A nanobody against a cupin domain

The target is a cupin domain-containing protein from Actinomycetota, possibly one domain of a longer chain. The site combines strands with neighbouring loops that offer histidines, prolines and aspartates. All the structures and binding outcomes here come from computation rather than measurement.

Target sequence: MSNLFSNDDFSGTIDIAPGVRTRVLTRGSLMFSLVEIDDGAESPIHHHPEVQMGLVLEGAFERRQGDEVKILREGDGFYVPPDVPHGGRAIGGRCRILDVFSPPRDRYAKESETA

Starting nanobody: DVQLVESGGGLVQAGGSLRLSCAASGFTFSDYLMYWGRQAPGKGREWVSGIKGKRRRAAYASSVKGRFTISRDNAKNTLYLQMNNLKPEDTALYYCVKFQAPEGQEVSYSGNVSYWGQGTQVTVSS

Predicted complex (target, then binder):
């Protein structure tokens, strides 16, 4: 696999929740996840052991994390320590987010294997 | 009924230590992610530290890592926070929080996400 990659090198689409989907790419101890969220769609509150950092690429994202709530816009981001509950909702249009996980999410590795 | 009762707060000088406790009842304690949050006067809530029920793996906010230690005793349904090398910035109401769903389960974004205790005050004088 090349370590210089394009959008086409990402996985097939993985459905996360109604109106929420992702495509992933793993290199070494890191996983990219390109999340698309339809207008008003919600990513359910969940937690996982993998640490996560994210960046809003397009639109606005109302983020609940721990007990904080904040509206994140293009260029804003977040860091998620292990097992901190988090989720969000696209507001005012569709939203695109880049997530980075370390180590790669087991959930997405299994789901991408079936795609 | 879920009940979370915090204790162990107080006034302490900078550099000192406190140990907070949270007595939990009304649910199967070991099935749930538990965490401590805090809120300083006039500020928003801040997640401090969490610990899984079954594997007891802990995580910490960067502002407290290395100084605070979360633990739990599942036989006694009790959550703990050992706070060392306290700073004036740690002054806050500290509250015990239960995630609404058992470990590995999701919660609707729009619903109630967690249950909160009433809190215990920690005041760190300089």
């Amino acid at each position: 696999m090349s370590n210089l990659f394009s959008n086409d090198d990402f996985s097939g689409t993985i459905d996360i929740a109604p109106g929420v989907r992702t495509r992933v790419l793993t290199r070494g101890s890191l996983m990219f996840s390109l999340v698309e969220i339809d207008d008003g769609a919600e990513s359910p509150i969940h937690h996982h052991p993998e640490v996560q950092m994210g960046l809003v690429l397009e639109g606005a994202f109302e983020r609940r994390q721990g007990d904080e709530v904040k509206i994140l816009r293009e260029g804003d981001g977040f860091y998620v320590p292990p097992d901190v509950p988090h989720g969000g909702r696209a507001i005012g249009g569709r939203c695109r987010i880049l997530d980075v996980f370390s180590p790669p999410r087991d959930r997405y590795a299994k789901e991408s294997e079936t795609a | 009924d879920v009940q979370l009762v915090e204790s162990g707060g107080g006034l302490v000088q900078a550099g000192g230590s406190l140990r907070l406790s949270c007595a939990a009842s009304g649910f199967t304690f070991s099935d749930y992610l538990m965490y401590w949050g805090r809120q300083a006067p006039g500020k928003g809530r801040e997640w401090v530290s969490g610990i899984k029920g079954k594997r007891r793996r802990a995580a910490y906010a960067s502002s407290v890592k290395g100084r605070f230690t979360i633990s739990r005793d599942n036989a006694k349904n009790t959550l703990y926070l050992q706070m060392n090398n306290l700073k004036p910035e740690d002054t806050a109401l500290y509250y015990c929080v239960k995630f609404q769903a058992p470990e590995g389960q999701e919660v609707s974004y729009s619903g109630n996400v967690s249950y909160w205790g009433q809190g215990t005050q920690v005041t760190v004088s300089s």

Residues are numbered sequentially along each chain, with no antibody scheme. Every substitution is made in the nanobody, and each round builds on and is compared with the incumbent, the best design so far.

Does E103→D raise predicted binding? It doesn't; it lowers it. E103, in CDR3, only grazes the target's H47. Aspartate keeps the charge on a shorter arm, yet the variant has no reliable pose, which so faint a contact hardly explains.

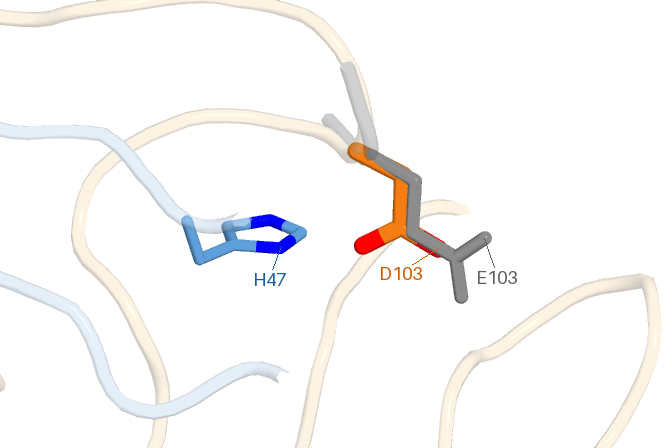
E103→D beside the target's H47, with the old side chain gray, the new one orange and target residues blue. In every panel, a dashed line is a polar contact in that particular model; the text follows the consensus of the predictions, so the two can differ.

Should we expect Y109→A + S114→A to leave binding intact, or change it? The prediction is a change for the worse, with the pose uncertain. In CDR3, Y109 lies against the target's E42, I45, R64 and G87 to R89 and hydrogen-bonds to E62, while S114 has no lasting contact. Losing the ring is the likelier cause, though neither substitution is tested alone.

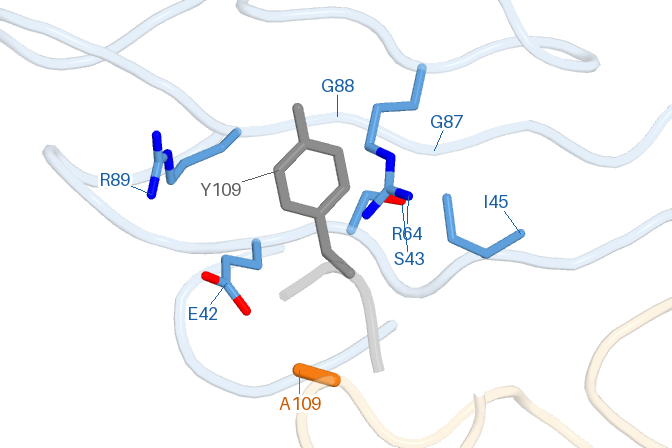
Y109→A overlaid on the earlier pose, near the target's E42, I45, R64 and G87 to R89.

How does E103→G + N112→G affect recognition of the target? Predicted recognition suffers, and the nanobody finds no convincing placement. Neither CDR3 residue makes much contact, so perhaps two glycines leave the loop too flexible.

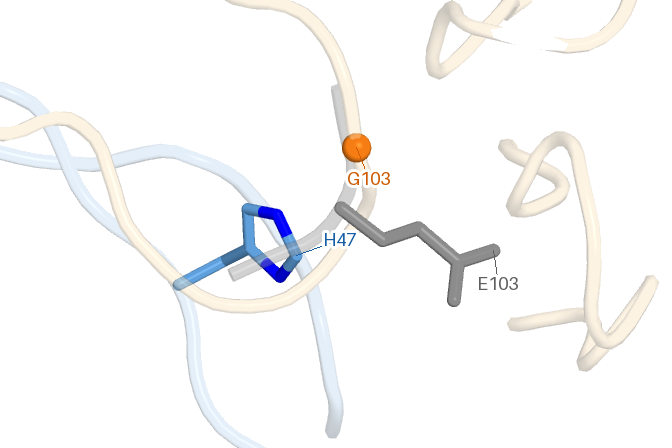
E103→G beside the target's H47.

Which way does predicted affinity move with Y35→H? Upward, and H35 joins the incumbent. Like the tyrosine, this CDR1 histidine rests against the target's D67 and hydrogen-bonds to it. The smaller ring may let the nanobody sit more snugly, since its G104 gains a backbone hydrogen bond to the target's H47.

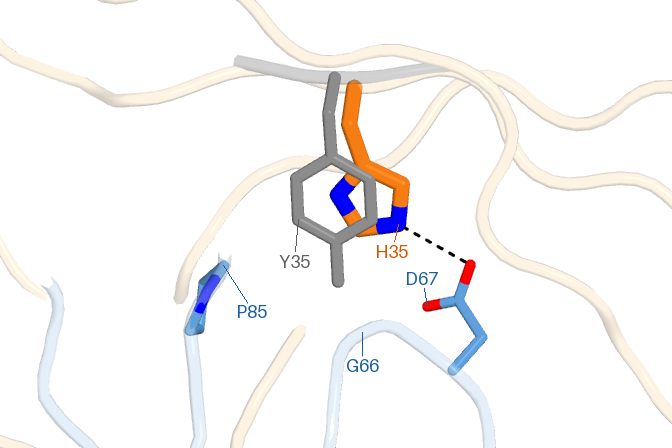
Y35→H with the target's G66, D67 and P85.

If L33→H + S108→H were built, would it beat the incumbent? Probably not; it is predicted to fall far short, with no dependable pose. L33, in CDR1, nestles against the target's H47 and P85, whereas S108, in CDR3, just brushes the target's E42 and I45. A polar ring may be a poor replacement for leucine's greasy contact.

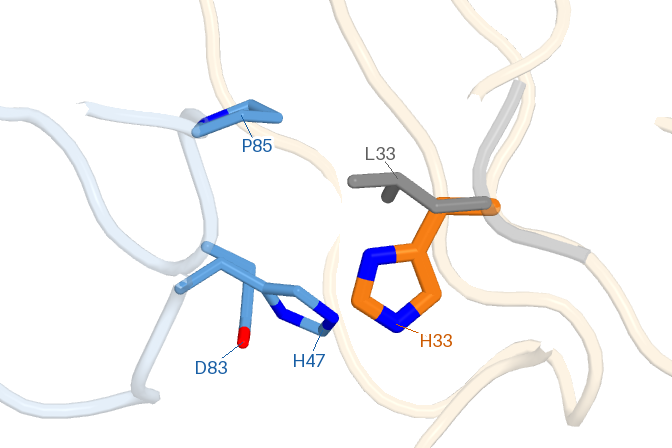
L33→H overlaid on the earlier pose, near the target's H47, D83 and P85.

Does binding get worse or better with L33→A + A59→I? Much worse, the model suggests, and the pose is unresolved. Alanine removes most of the side chain that meets the target's H47 and P85, while isoleucine adds bulk in CDR2 against the target's P82. A gap, crowding or both could be responsible.

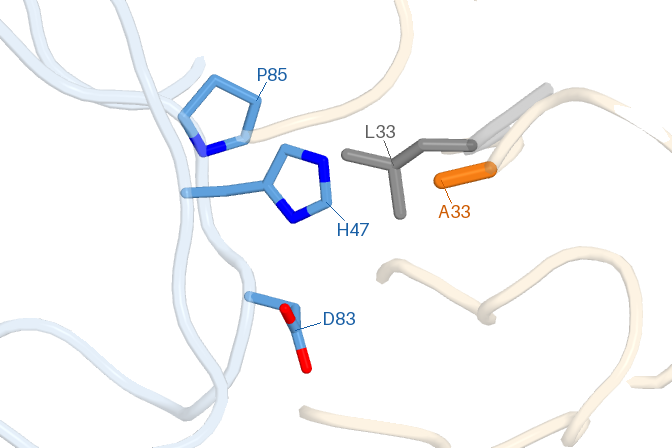
L33→A overlaid on the earlier pose, near the target's H47, D83 and P85.

Does H35→Y + V107→K raise predicted binding? No, it lowers it sharply, leaving no trustworthy pose. The tyrosine undoes the earlier gain beside the target's D67. V107, in CDR3, pairs backbone to backbone with the target's I45. Lysine could make that bond too, but may hold the extended shape less well than branched valine.

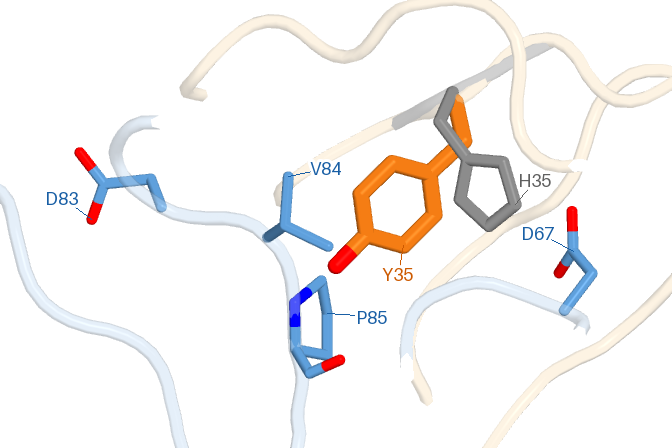
H35→Y overlaid on the earlier pose, near the target's D67 and D83 to P85.

Is Y109→R expected to leave binding intact? No, it should change greatly for the worse, and the pose becomes uncertain. Arginine might seem suited to the target's E42 and E62, but the target's R64 and R89 are also close. This lone substitution suggests that the patch favors a flat, neutral ring over a flexible positive chain.

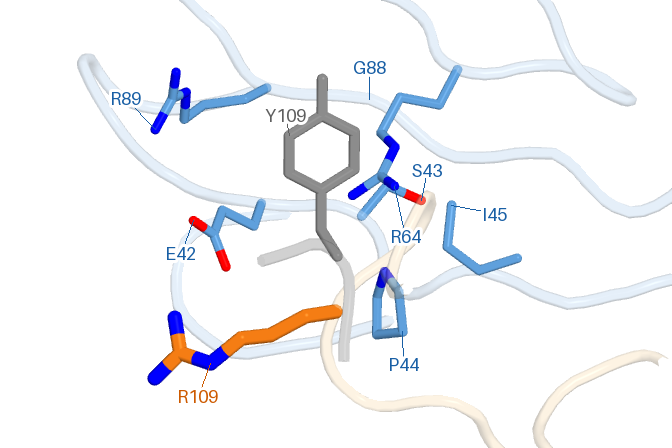
Y109→R overlaid on the earlier pose, near the target's E42, I45, R64 and R89.

What does L33→Y + H35→R do to recognition? In the model it suffers badly, with no settled placement. Arginine could in principle pair with the target's D67, but both new side chains are larger than those they replace. They may overfill the space that CDR1 occupies against the target's H47, D67 and P85.

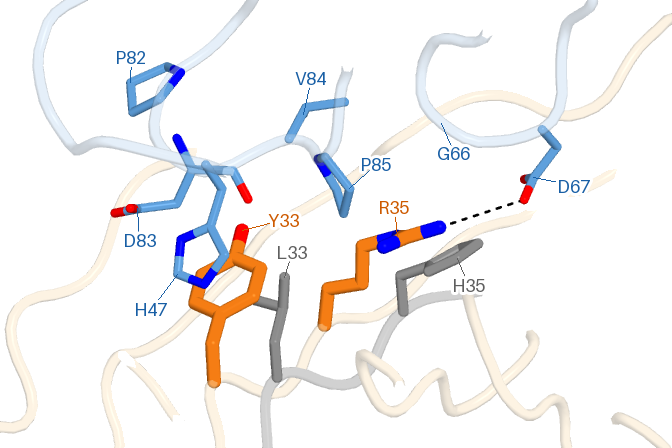
L33→Y + H35→R with the target's H47, D67 and P82 to P85.

In which direction does K52→S + R57→T move predicted affinity? Upward, so both are carried forward. Two CDR2 salt bridges to the target's D83 disappear, but S52 still touches it and T57 hydrogen-bonds to it. The nanobody's R55 takes over from R57 against the target's P49, and the G104 bond is lost. Short polar groups may fit here better than a cluster of long positive ones.

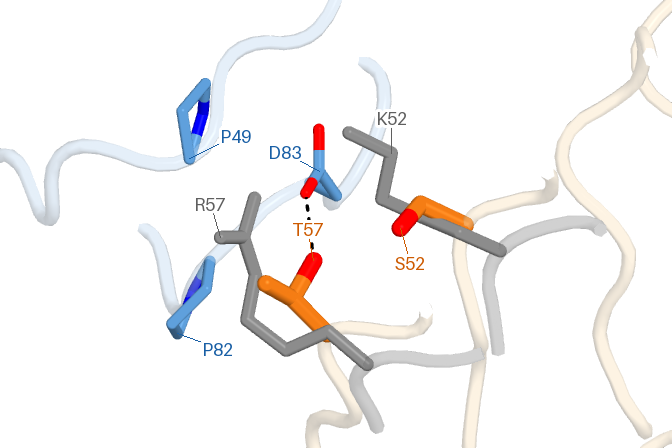
K52→S + R57→T with the target's P49, P82 and D83.

Would a variant with S52→K + E103→H outdo the incumbent? Probably not; its computed binding is far weaker. K52 restores a salt bridge to the target's D83, but H103 loses the contact that E103 now makes with the target's H47, and the nanobody's R55 leaves the target's P49. Regaining a charge pair evidently guarantees nothing.

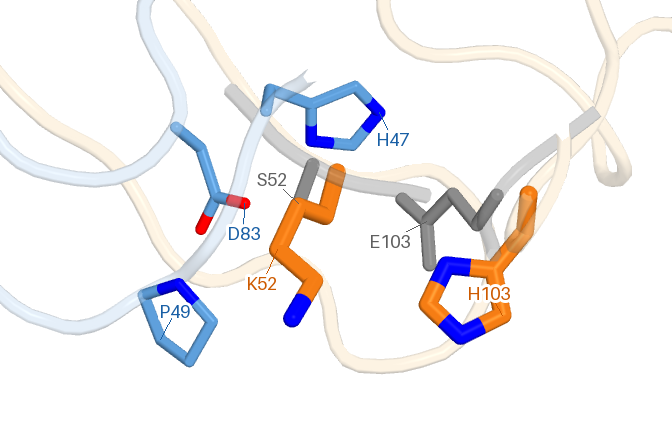
S52→K + E103→H with the target's H47, P49 and D83.

Is binding worse or better with L33→F + E103→S? Far worse, by prediction, and no clear pose emerges. Both original residues lean on the target's H47, and L33 also meets the target's D83 and P85. Phenylalanine is greasy but may be too broad, while serine gives up reach and charge.

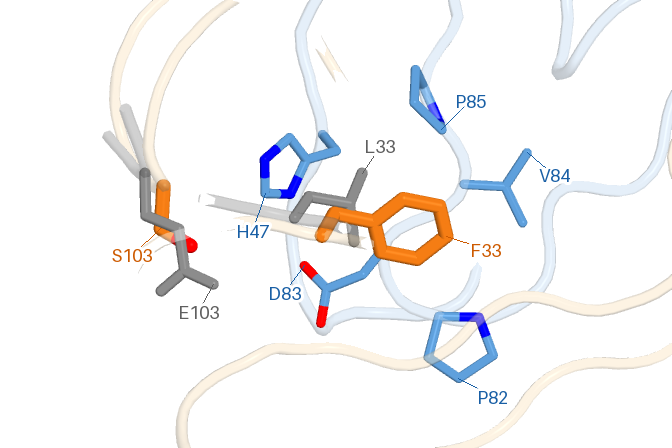
L33→F + E103→S with the target's H47 and P82 to P85.

Does F99→L + Y109→F raise predicted binding? It lowers it steeply, and the pose is in doubt. F99, in CDR3, covers the target's I45, H47 and P85, and leucine offers less surface. F109 keeps a ring but lacks the hydroxyl for hydrogen bonding to the target's E62. Either loss could matter.

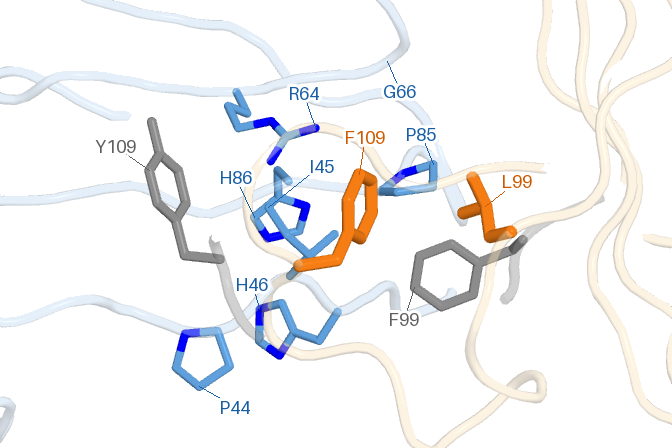
F99→L + Y109→F overlaid on the earlier pose, near the target's I45, H46, R64 and P85.

Should we expect R55→G + E103→D + E106→S to leave binding intact, or change it? The prediction is a change for the better, and all three enter the incumbent. G55, in CDR2, lets go of the target's P49. S106, in CDR3, keeps the target's H46 but gives up P44 and a salt bridge to the target's R107. D103 adds a hydrogen bond to the target's H47. Since E103→D alone fared worse earlier, its effect may depend on its surroundings, and no single substitution can take the credit.

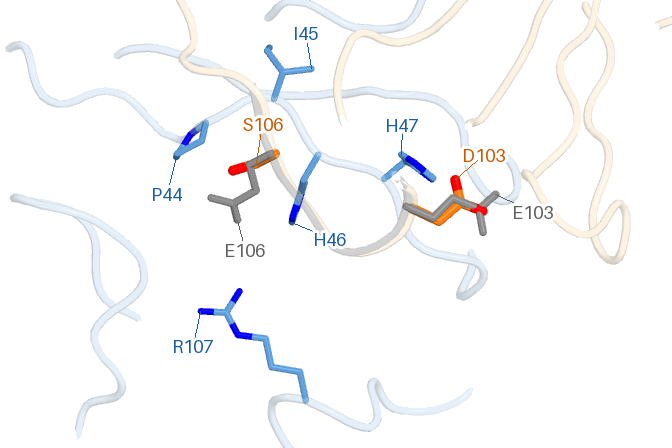
E103→D + E106→S with the target's P44 to H47 and R107.

How well does the nanobody recognise the target with A59→S + S108→N? Predicted recognition improves, and both are kept. Where alanine only skims the surface, S59 sits against the target's P82 and hydrogen-bonds to its backbone. N108 grazes the target's I45 just as serine does, making S59 the likelier contributor. The nanobody's framework W47 also gains the target's P85, while L33 loses the target's D83.

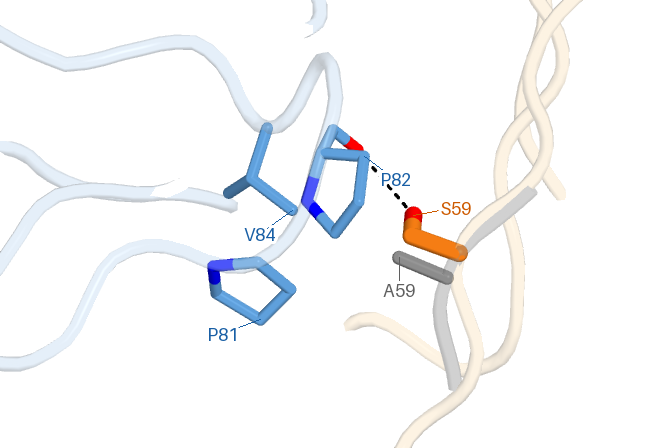
A59→S with the target's P81, P82 and V84.

Where does predicted affinity go with T57→A + V107→F? Far downward, without a credible pose. Alanine trims the side chain now resting on the target's P82 and D83, and phenylalanine puts a large ring at the backbone pairing with the target's I45. Either might unseat the nanobody.

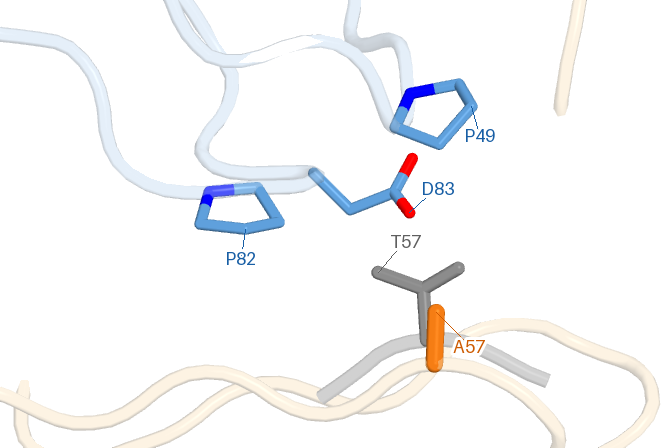
T57→A overlaid on the earlier pose, near the target's P49, P82 and D83.

The best design overall is therefore the incumbent carrying Y35→H + K52→S + R55→G + R57→T + A59→S + E103→D + E106→S + S108→N. It is predicted to bind far better than the start, with a confidently modelled interface.

Final nanobody: DVQLVESGGGLVQAGGSLRLSCAASGFTFSDYLMHWGRQAPGKGREWVSGISGKGRTASYASSVKGRFTISRDNAKNTLYLQMNNLKPEDTALYYCVKFQAPDGQSVNYSGNVSYWGQGTQVTVSS

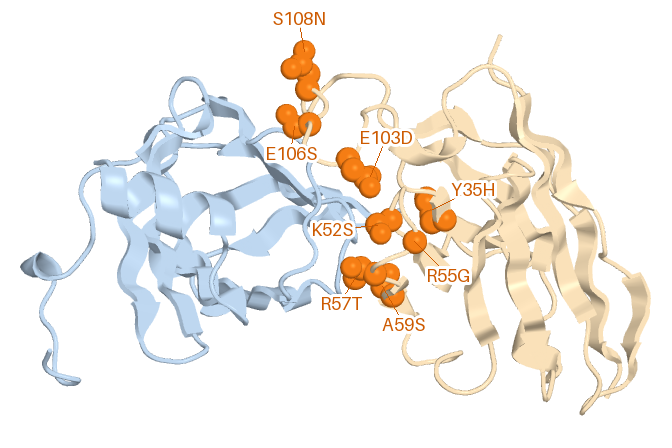
The whole final complex, with the target pale blue, the nanobody pale orange and side chains that differ from the start as orange spheres.

So what does this target want? The predictions favor a CDR3 with tyrosine at 109, lying across the target's strands and hydrogen-bonding to E62. Beside it, the nanobody's V107 pairs with the backbone of the target's I45, and S110 bonds to the target's E42. They favor keeping the hydrophobic L33 and F99 against the target's H47 and P85, with framework W47 and W116 meeting the neighbouring loops, though the tryptophans are never varied.

Around that core they favor compact polar side chains: histidine at 35 for the target's D67, and serine or threonine at 52, 57 and 59 near the target's P82 and D83. Aspartate at 103 is favored only in company with G55 and S106. They disfavor replacing Y109, L33 or V107, adding bulk at 35, and bringing back long positive side chains just to make salt bridges. Of those warnings, only arginine at 109 and tyrosine at 35 rest on single-substitution comparisons.